# Editing an antibody Fv against a bacterial HEAT repeat protein

The starting design was an antibody Fv modelled against a bacterial HEAT repeat domain-containing protein. All structures and outcomes here are computed predictions, untested by experiment. Numbering is sequential along each chain.

Target: MPFLFGKKKPVSENETFVALMQLARRDPDFREQISAILSMDDFHRKSALNSITDNMRMQNAPKDLVRAMESLADDAVAERALELIKNAK

Starting design: VH: QVQLVQSGSELKKPGASVKVSCKASGYTFTSAAINWVRQAPGQGLEWMGWINTNTGKPTYAQGFTGRFVFSLDTSVSTAYLQISSLKAEDTAVYYCARIPEPSPTRLLPTHGMDVWGQGTTVTVSS VL: DIQMTQSPSTLSASVGDRVTITCRASQSIHIFVAWYQQKPGKAPKLLIYKASTLQSGVPSRFSGSGSGTEFTLTISSLQPDDFATYYCQQLLGVPLTFGQGTKLEIK

The Fv lay across a largely helical surface. In CDR-H3, heavy-chain Leu107 and Leu108 rested on target Gln33 and Ile52, with Leu107 also reaching Phe30, Met56 and Met69. CDR-H2 met target residues around Met58, while the light-chain loops ran from target Asp29 to His44.

Each mutant was compared with the baseline, the best design up to that point.

## Heavy-chain Ser103 to Ala and Pro104 to Arg; light-chain Ser28 to Phe

All three original residues were peripheral: Ser103 grazed target Gln59, Pro104 target Pro62 and Leu65, and Ser28 target Met40.

With these edits, the predicted interaction weakened, and no reliable pose emerged. Losing proline may have loosened CDR-H3, but the edits cannot be separated.

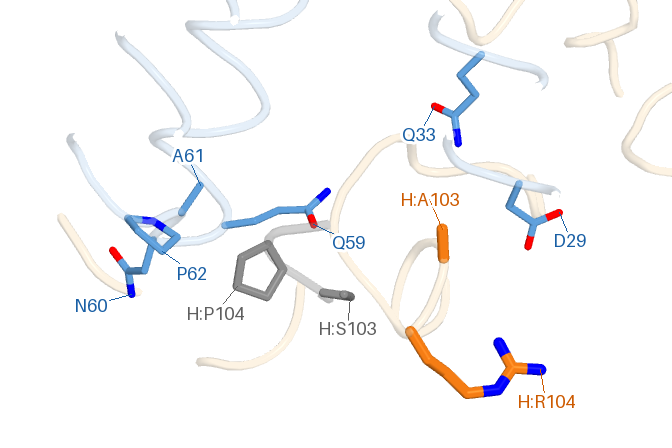
Heavy-chain Ser103 to Ala and Pro104 to Arg, overlaid on the baseline pose near target Gln59 and Pro62, with old side chains gray, new ones orange and target residues blue. Each close-up shows one of several predicted models, with close polar atoms joined by dashes; a bond that most other predictions lack is treated as absent in the text.

## Heavy-chain Ser103 to Leu; light-chain Leu92 to Gly and Val94 to His

In CDR-L3, Leu92 lay against target Met40 and Val94 brushed Ser51. Ser103 again had only its slight contact with target Gln59.

Predicted binding went down, and the placement became uncertain. Glycine leaves no side chain to cover the methionine, one plausible cost.

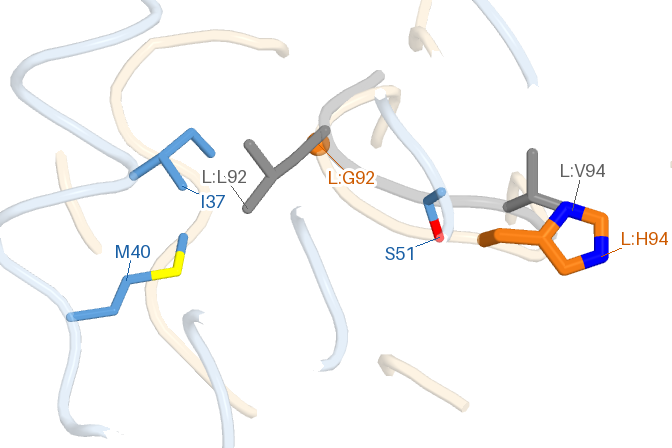
Light-chain Leu92 to Gly and Val94 to His, overlaid on the baseline pose near target Met40 and Ser51.

## Heavy-chain Ser103 to Arg and Thr110 to Lys; light-chain Gln27 to Ile

Ser103 and Thr110 skimmed target Gln59 and Gln33, respectively. Gln27, in CDR-L1, leaned on target His44 and hydrogen-bonded to it.

Per the model, this combination probably lowered affinity. Without a dependable pose, the cause stayed open, though the added positive charges may have suited CDR-H3 poorly.

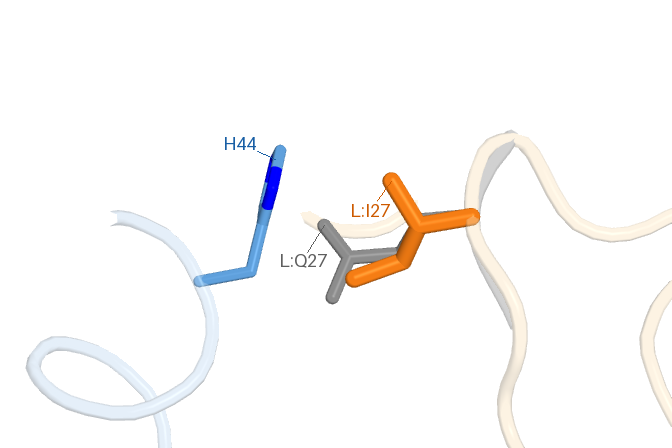
Light-chain Gln27 to Ile, overlaid on the baseline pose beside target His44.

## Light-chain Ser28 to Arg, Phe32 to Tyr and Leu92 to Thr

Phe32 sat against target Gln33. Leu92 covered target Met40, which Ser28 only grazed.

The predicted effect was unfavorable, with no trustworthy pose. Each edit added polarity or charge, perhaps where the target favored nonpolar contact.

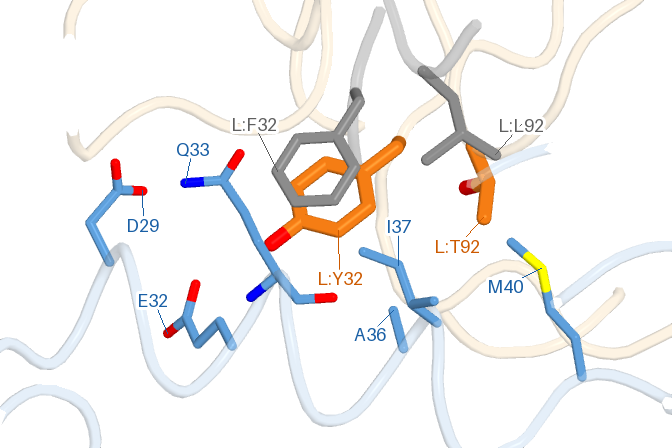
Light-chain Phe32 to Tyr and Leu92 to Thr near target Gln33, Ala36 and Met40.

## Heavy-chain Leu107 to Asn and Leu108 to Pro

Both leucines hydrogen-bonded to target Gln33 through their backbones, and Leu107 filled the hydrophobic patch around target Phe30 and Ile52.

This mutant looked like a worse binder than the baseline, and the model could not place it securely. Asparagine is a poor match for such a patch, and proline lacks a backbone NH, so either could have been responsible.

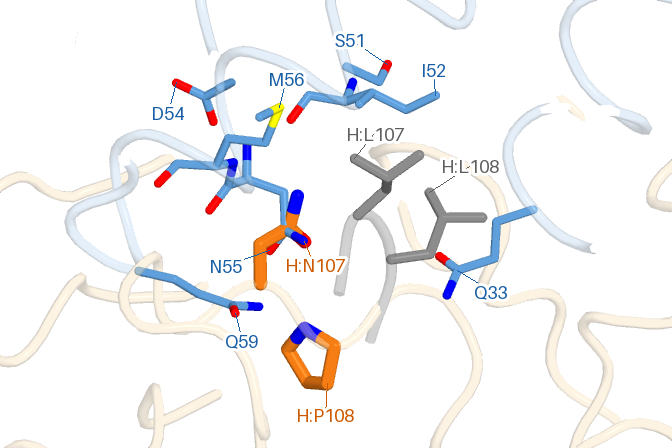
Heavy-chain Leu107 to Asn and Leu108 to Pro, overlaid on the baseline pose near target Gln33, Ile52 and Met56.

## Heavy-chain Pro102 to Leu and Leu108 to Phe; light-chain Val33 to Leu

Pro102 hardly reached target Gln59, Leu108 contacted target Gln33 and Ile52, and Val33 had no lasting target contact.

The modelled effect on binding was favorable, and all three edits entered the baseline. The pose shifted: Leu102 settled on target Asn55, and Phe108 on Gln33 and Ile37, without the old backbone bond. Light-chain Leu33 stayed clear of the target, while light-chain Lys50 gained a salt bridge to target Glu32. Heavy-chain Trp50 and Asn52 lost contacts with target Asn55 and Met58, respectively. The larger nonpolar side chains probably compensated by seating CDR-H3 better.

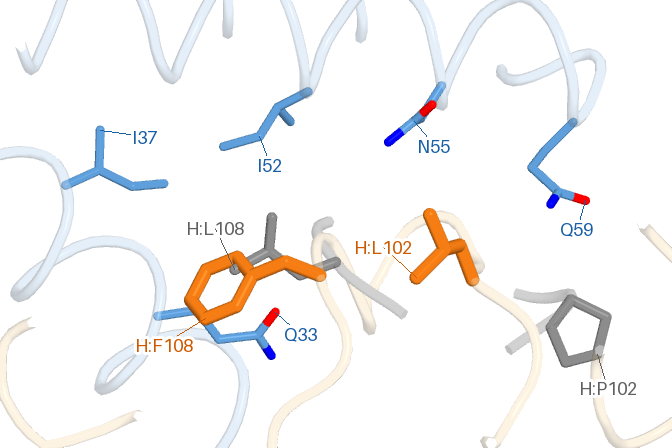
Heavy-chain Pro102 to Leu and Leu108 to Phe near target Gln33, Ile37 and Asn55.

## Heavy-chain Leu102 to Met and Arg106 to Ser

Leu102 rested on target Asn55, whereas Arg106 only brushed target Gln33.

Once these edits were introduced, the predicted interaction weakened sharply and no convincing pose remained. Flexible methionine may have fitted less snugly than leucine, or serine may have altered the loop.

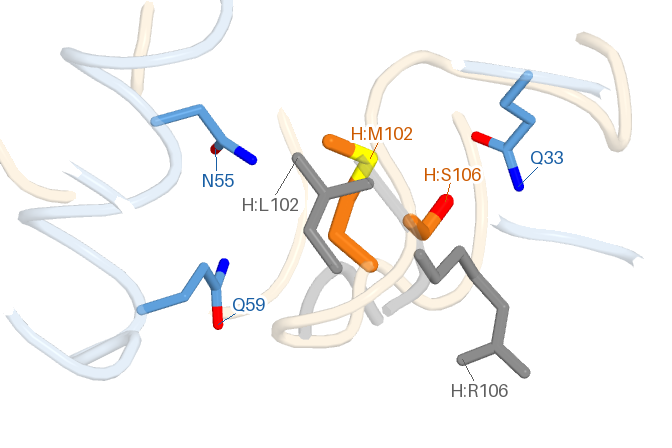
Heavy-chain Leu102 to Met and Arg106 to Ser near target Asn55 and Gln33.

## Heavy-chain Arg106 to Thr

Here Arg106, with its marginal contact to target Gln33, changed alone.

Predicted binding fell, and the pose was again uncertain. So slight a contact does not explain the loss; the position may influence loop shape.

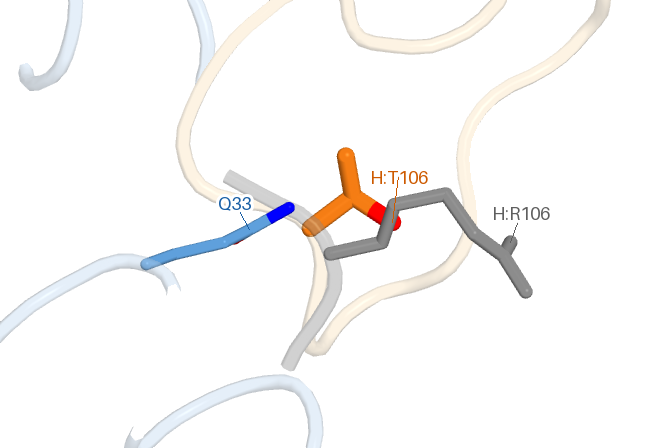
Heavy-chain Arg106 to Thr beside target Gln33.

## Light-chain Gln27 to Asn and Pro95 to Thr

In this baseline, Gln27 lay against target His44, and Pro95 in CDR-L3 made no steady target contact.

According to the model, the pair probably boosted affinity, and both edits were kept. Asn27 still met His44 and Thr95 stayed off the target, leaving no clear explanation in the contacts.

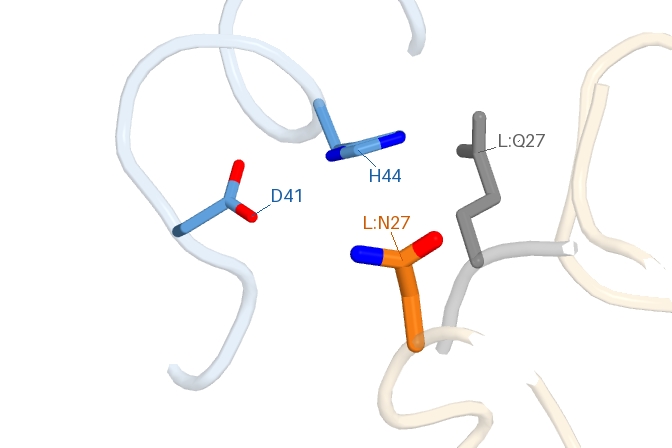
Light-chain Gln27 to Asn near target Asp41 and His44.

## Heavy-chain Leu102 to Phe and Pro104 to Leu; light-chain Leu92 to Asp

Leu102 contacted target Asn55, and Pro104 skirted target Phe30, Met56 and Leu65. Leu92 covered target Ala36 and Met40.

The computed effect was strongly unfavorable, with no credible placement. A charge against alanine and methionine was a likely penalty, although the bulkier CDR-H3 residues could also have interfered.

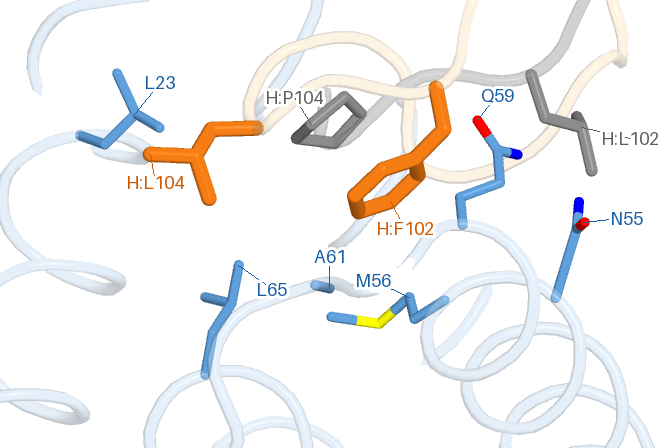
Heavy-chain Leu102 to Phe and Pro104 to Leu near target Asn55, Met56 and Leu65.

## Heavy-chain Ala32 to Tyr

Ala32, in CDR-H1, had no persistent contact with the target.

The mutant looked like a better binder in the model and became the baseline. Tyr32 made no steady contact either, so any benefit was presumably indirect, perhaps through support of neighboring loops.

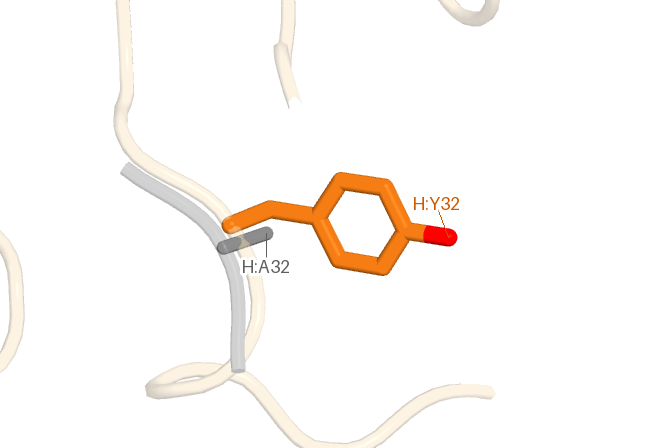
Heavy-chain Ala32 to Tyr, with no target residue close enough to be drawn.

## Heavy-chain Thr55 to Val and Arg106 to Ile; light-chain Asn27 to Gly

Thr55, in CDR-H2, touched target Met58, and Arg106 grazed target Gln33. Asn27 by now hydrogen-bonded to target Asp41 and His44, besides resting on the latter.

The predicted effect was favorable, and all three edits were carried forward. Val55 kept the Met58 contact with a fully nonpolar side chain, and Ile106 remained peripheral. Gly27 gave up the hydrogen bonds, but light-chain Ile2 reached target His44, light-chain Ser28 hydrogen-bonded to target Ser39, and light-chain Ile31 met target Glu32. Removing a side chain may have let CDR-L1 settle closer, though no edit was isolated.

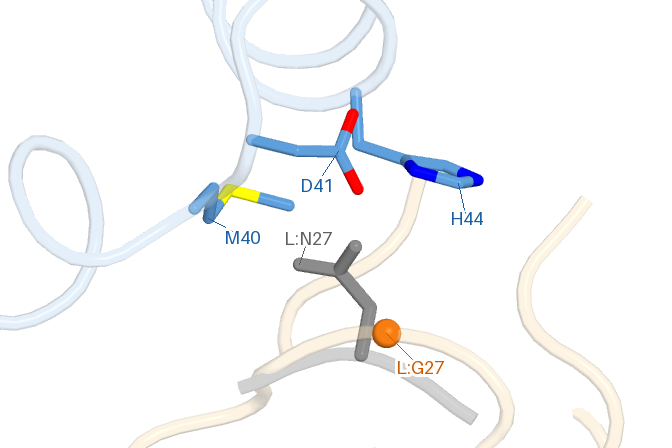
Light-chain Asn27 to Gly near target Met40, Asp41 and His44.

## Heavy-chain Leu102 to Arg, Ile106 to Arg and Phe108 to Leu

Leu102 lay on target Asn55 and bonded to Gln59 through its backbone. Ile106 skimmed target Gln33, while Phe108 pressed on target Gln33 and Ile37.

These edits weakened the modelled interaction. Arg102 preserved the old contacts and Arg106 stayed marginal, but Leu108 traded Ile37 for a backbone bond to Gln33. Heavy-chain Thr105 lost its packing on target Phe30, and heavy-chain Leu107 on target Gln33 and Met56, suggesting a looser loop.

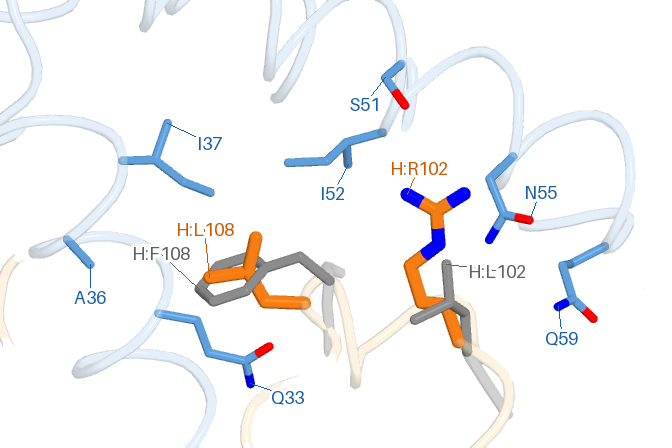
Heavy-chain Leu102 to Arg and Phe108 to Leu near target Gln33, Ile37 and Asn55.

## Heavy-chain Phe108 to Leu

This edit alone removed the ring lying against target Gln33 and Ile37.

Predicted binding went down. Leu108 kept both partners, reached target Ile52 and formed a backbone bond to Gln33, yet heavy-chain Leu107 and Thr110 no longer packed against Gln33. The ring therefore seemed to help position its neighbors, a benefit that extra local contacts did not replace.

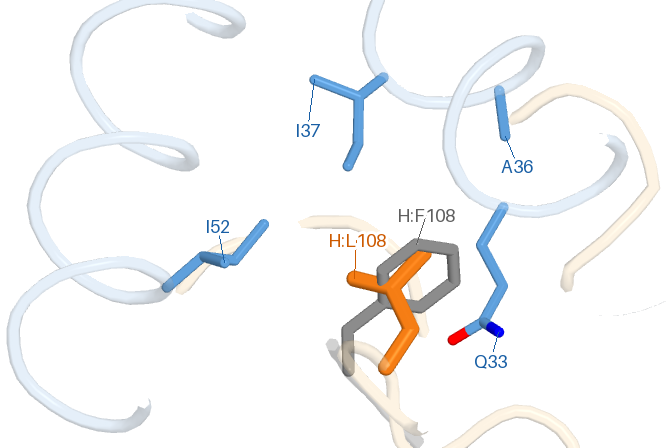
Heavy-chain Phe108 to Leu near target Gln33, Ile37 and Ile52.

## Heavy-chain Leu107 to Trp; light-chain Phe32 to Tyr and Val94 to Trp

Leu107 occupied the hydrophobic patch beside target Gln33. Phe32 rested on target Glu32 and Ala36, and Val94 on target Ser47 and Ser51.

Per the model, this set probably lowered affinity a great deal. Trp107 gained target Ile34 and Ile37 but lost Met56. Tyr32 exchanged Glu32 for a hydrogen bond to Gln33, and Trp94 swapped Ser47 for Ile52. Elsewhere, heavy-chain Leu102 and Thr110 lost their packing on target Asn55 and Gln33, and the light-chain Ser28 bond to target Ser39 disappeared. The added bulk may have pried the surrounding interface apart.

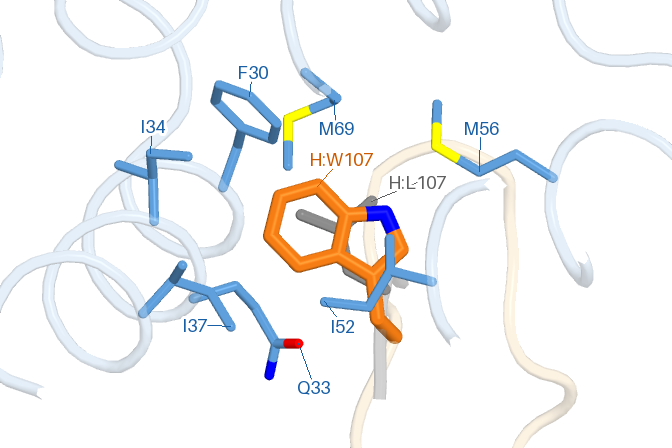
Heavy-chain Leu107 to Trp among target Phe30, Ile34, Ile37, Ile52 and Met56.

## The final design

The best design carried heavy-chain Tyr32, Val55, Leu102, Ile106 and Phe108, with light-chain Gly27, Leu33 and Thr95. It was predicted to bind far better than the start, with a confidently modelled interface.

Final design: VH: QVQLVQSGSELKKPGASVKVSCKASGYTFTSYAINWVRQAPGQGLEWMGWINTNVGKPTYAQGFTGRFVFSLDTSVSTAYLQISSLKAEDTAVYYCARIPELSPTILFPTHGMDVWGQGTTVTVSS VL: DIQMTQSPSTLSASVGDRVTITCRASGSIHIFLAWYQQKPGKAPKLLIYKASTLQSGVPSRFSGSGSGTEFTLTISSLQPDDFATYYCQQLLGVTLTFGQGTKLEIK

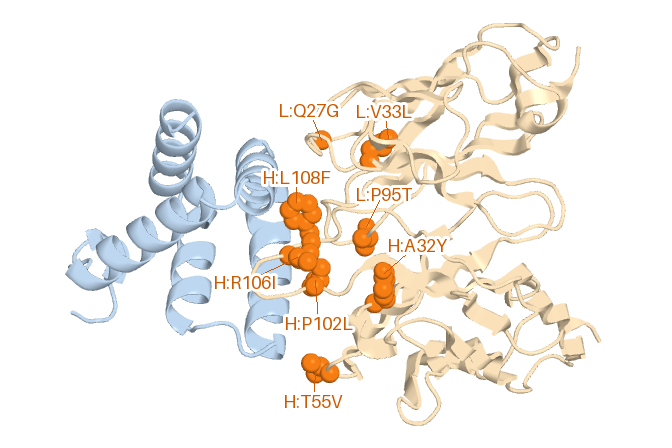
The whole final complex, with the target pale blue, the binder pale orange and side chains that differ from the start as orange spheres.

## What this target wants from a binder

The predictions favor a closely fitted, largely nonpolar CDR-H3. Heavy-chain Leu107 suits the patch of target Phe30, Ile52, Met56 and Met69, with an aromatic ring at heavy-chain 108 against Gln33 and Ile37, and leucine at heavy-chain 102 against Asn55. The loop's backbone supplies hydrogen bonds to target Gln33 and Gln59.

Around this core, they favor light-chain Phe32 and Leu92 over target Ala36 and Met40, light-chain Lys50 opposite target Glu32, and room for light-chain Ser28 to reach target Ser39. Heavy-chain Val55 covers target Met58, and heavy-chain Tyr32 appears to help indirectly.

They disfavor leucine in place of heavy-chain Phe108, and threonine in place of heavy-chain Arg106. On weaker evidence from combined edits, they also argue against replacing heavy-chain Ser103 or Pro104, putting polar or oversized residues at heavy-chain 107, and making light-chain 92 small or polar.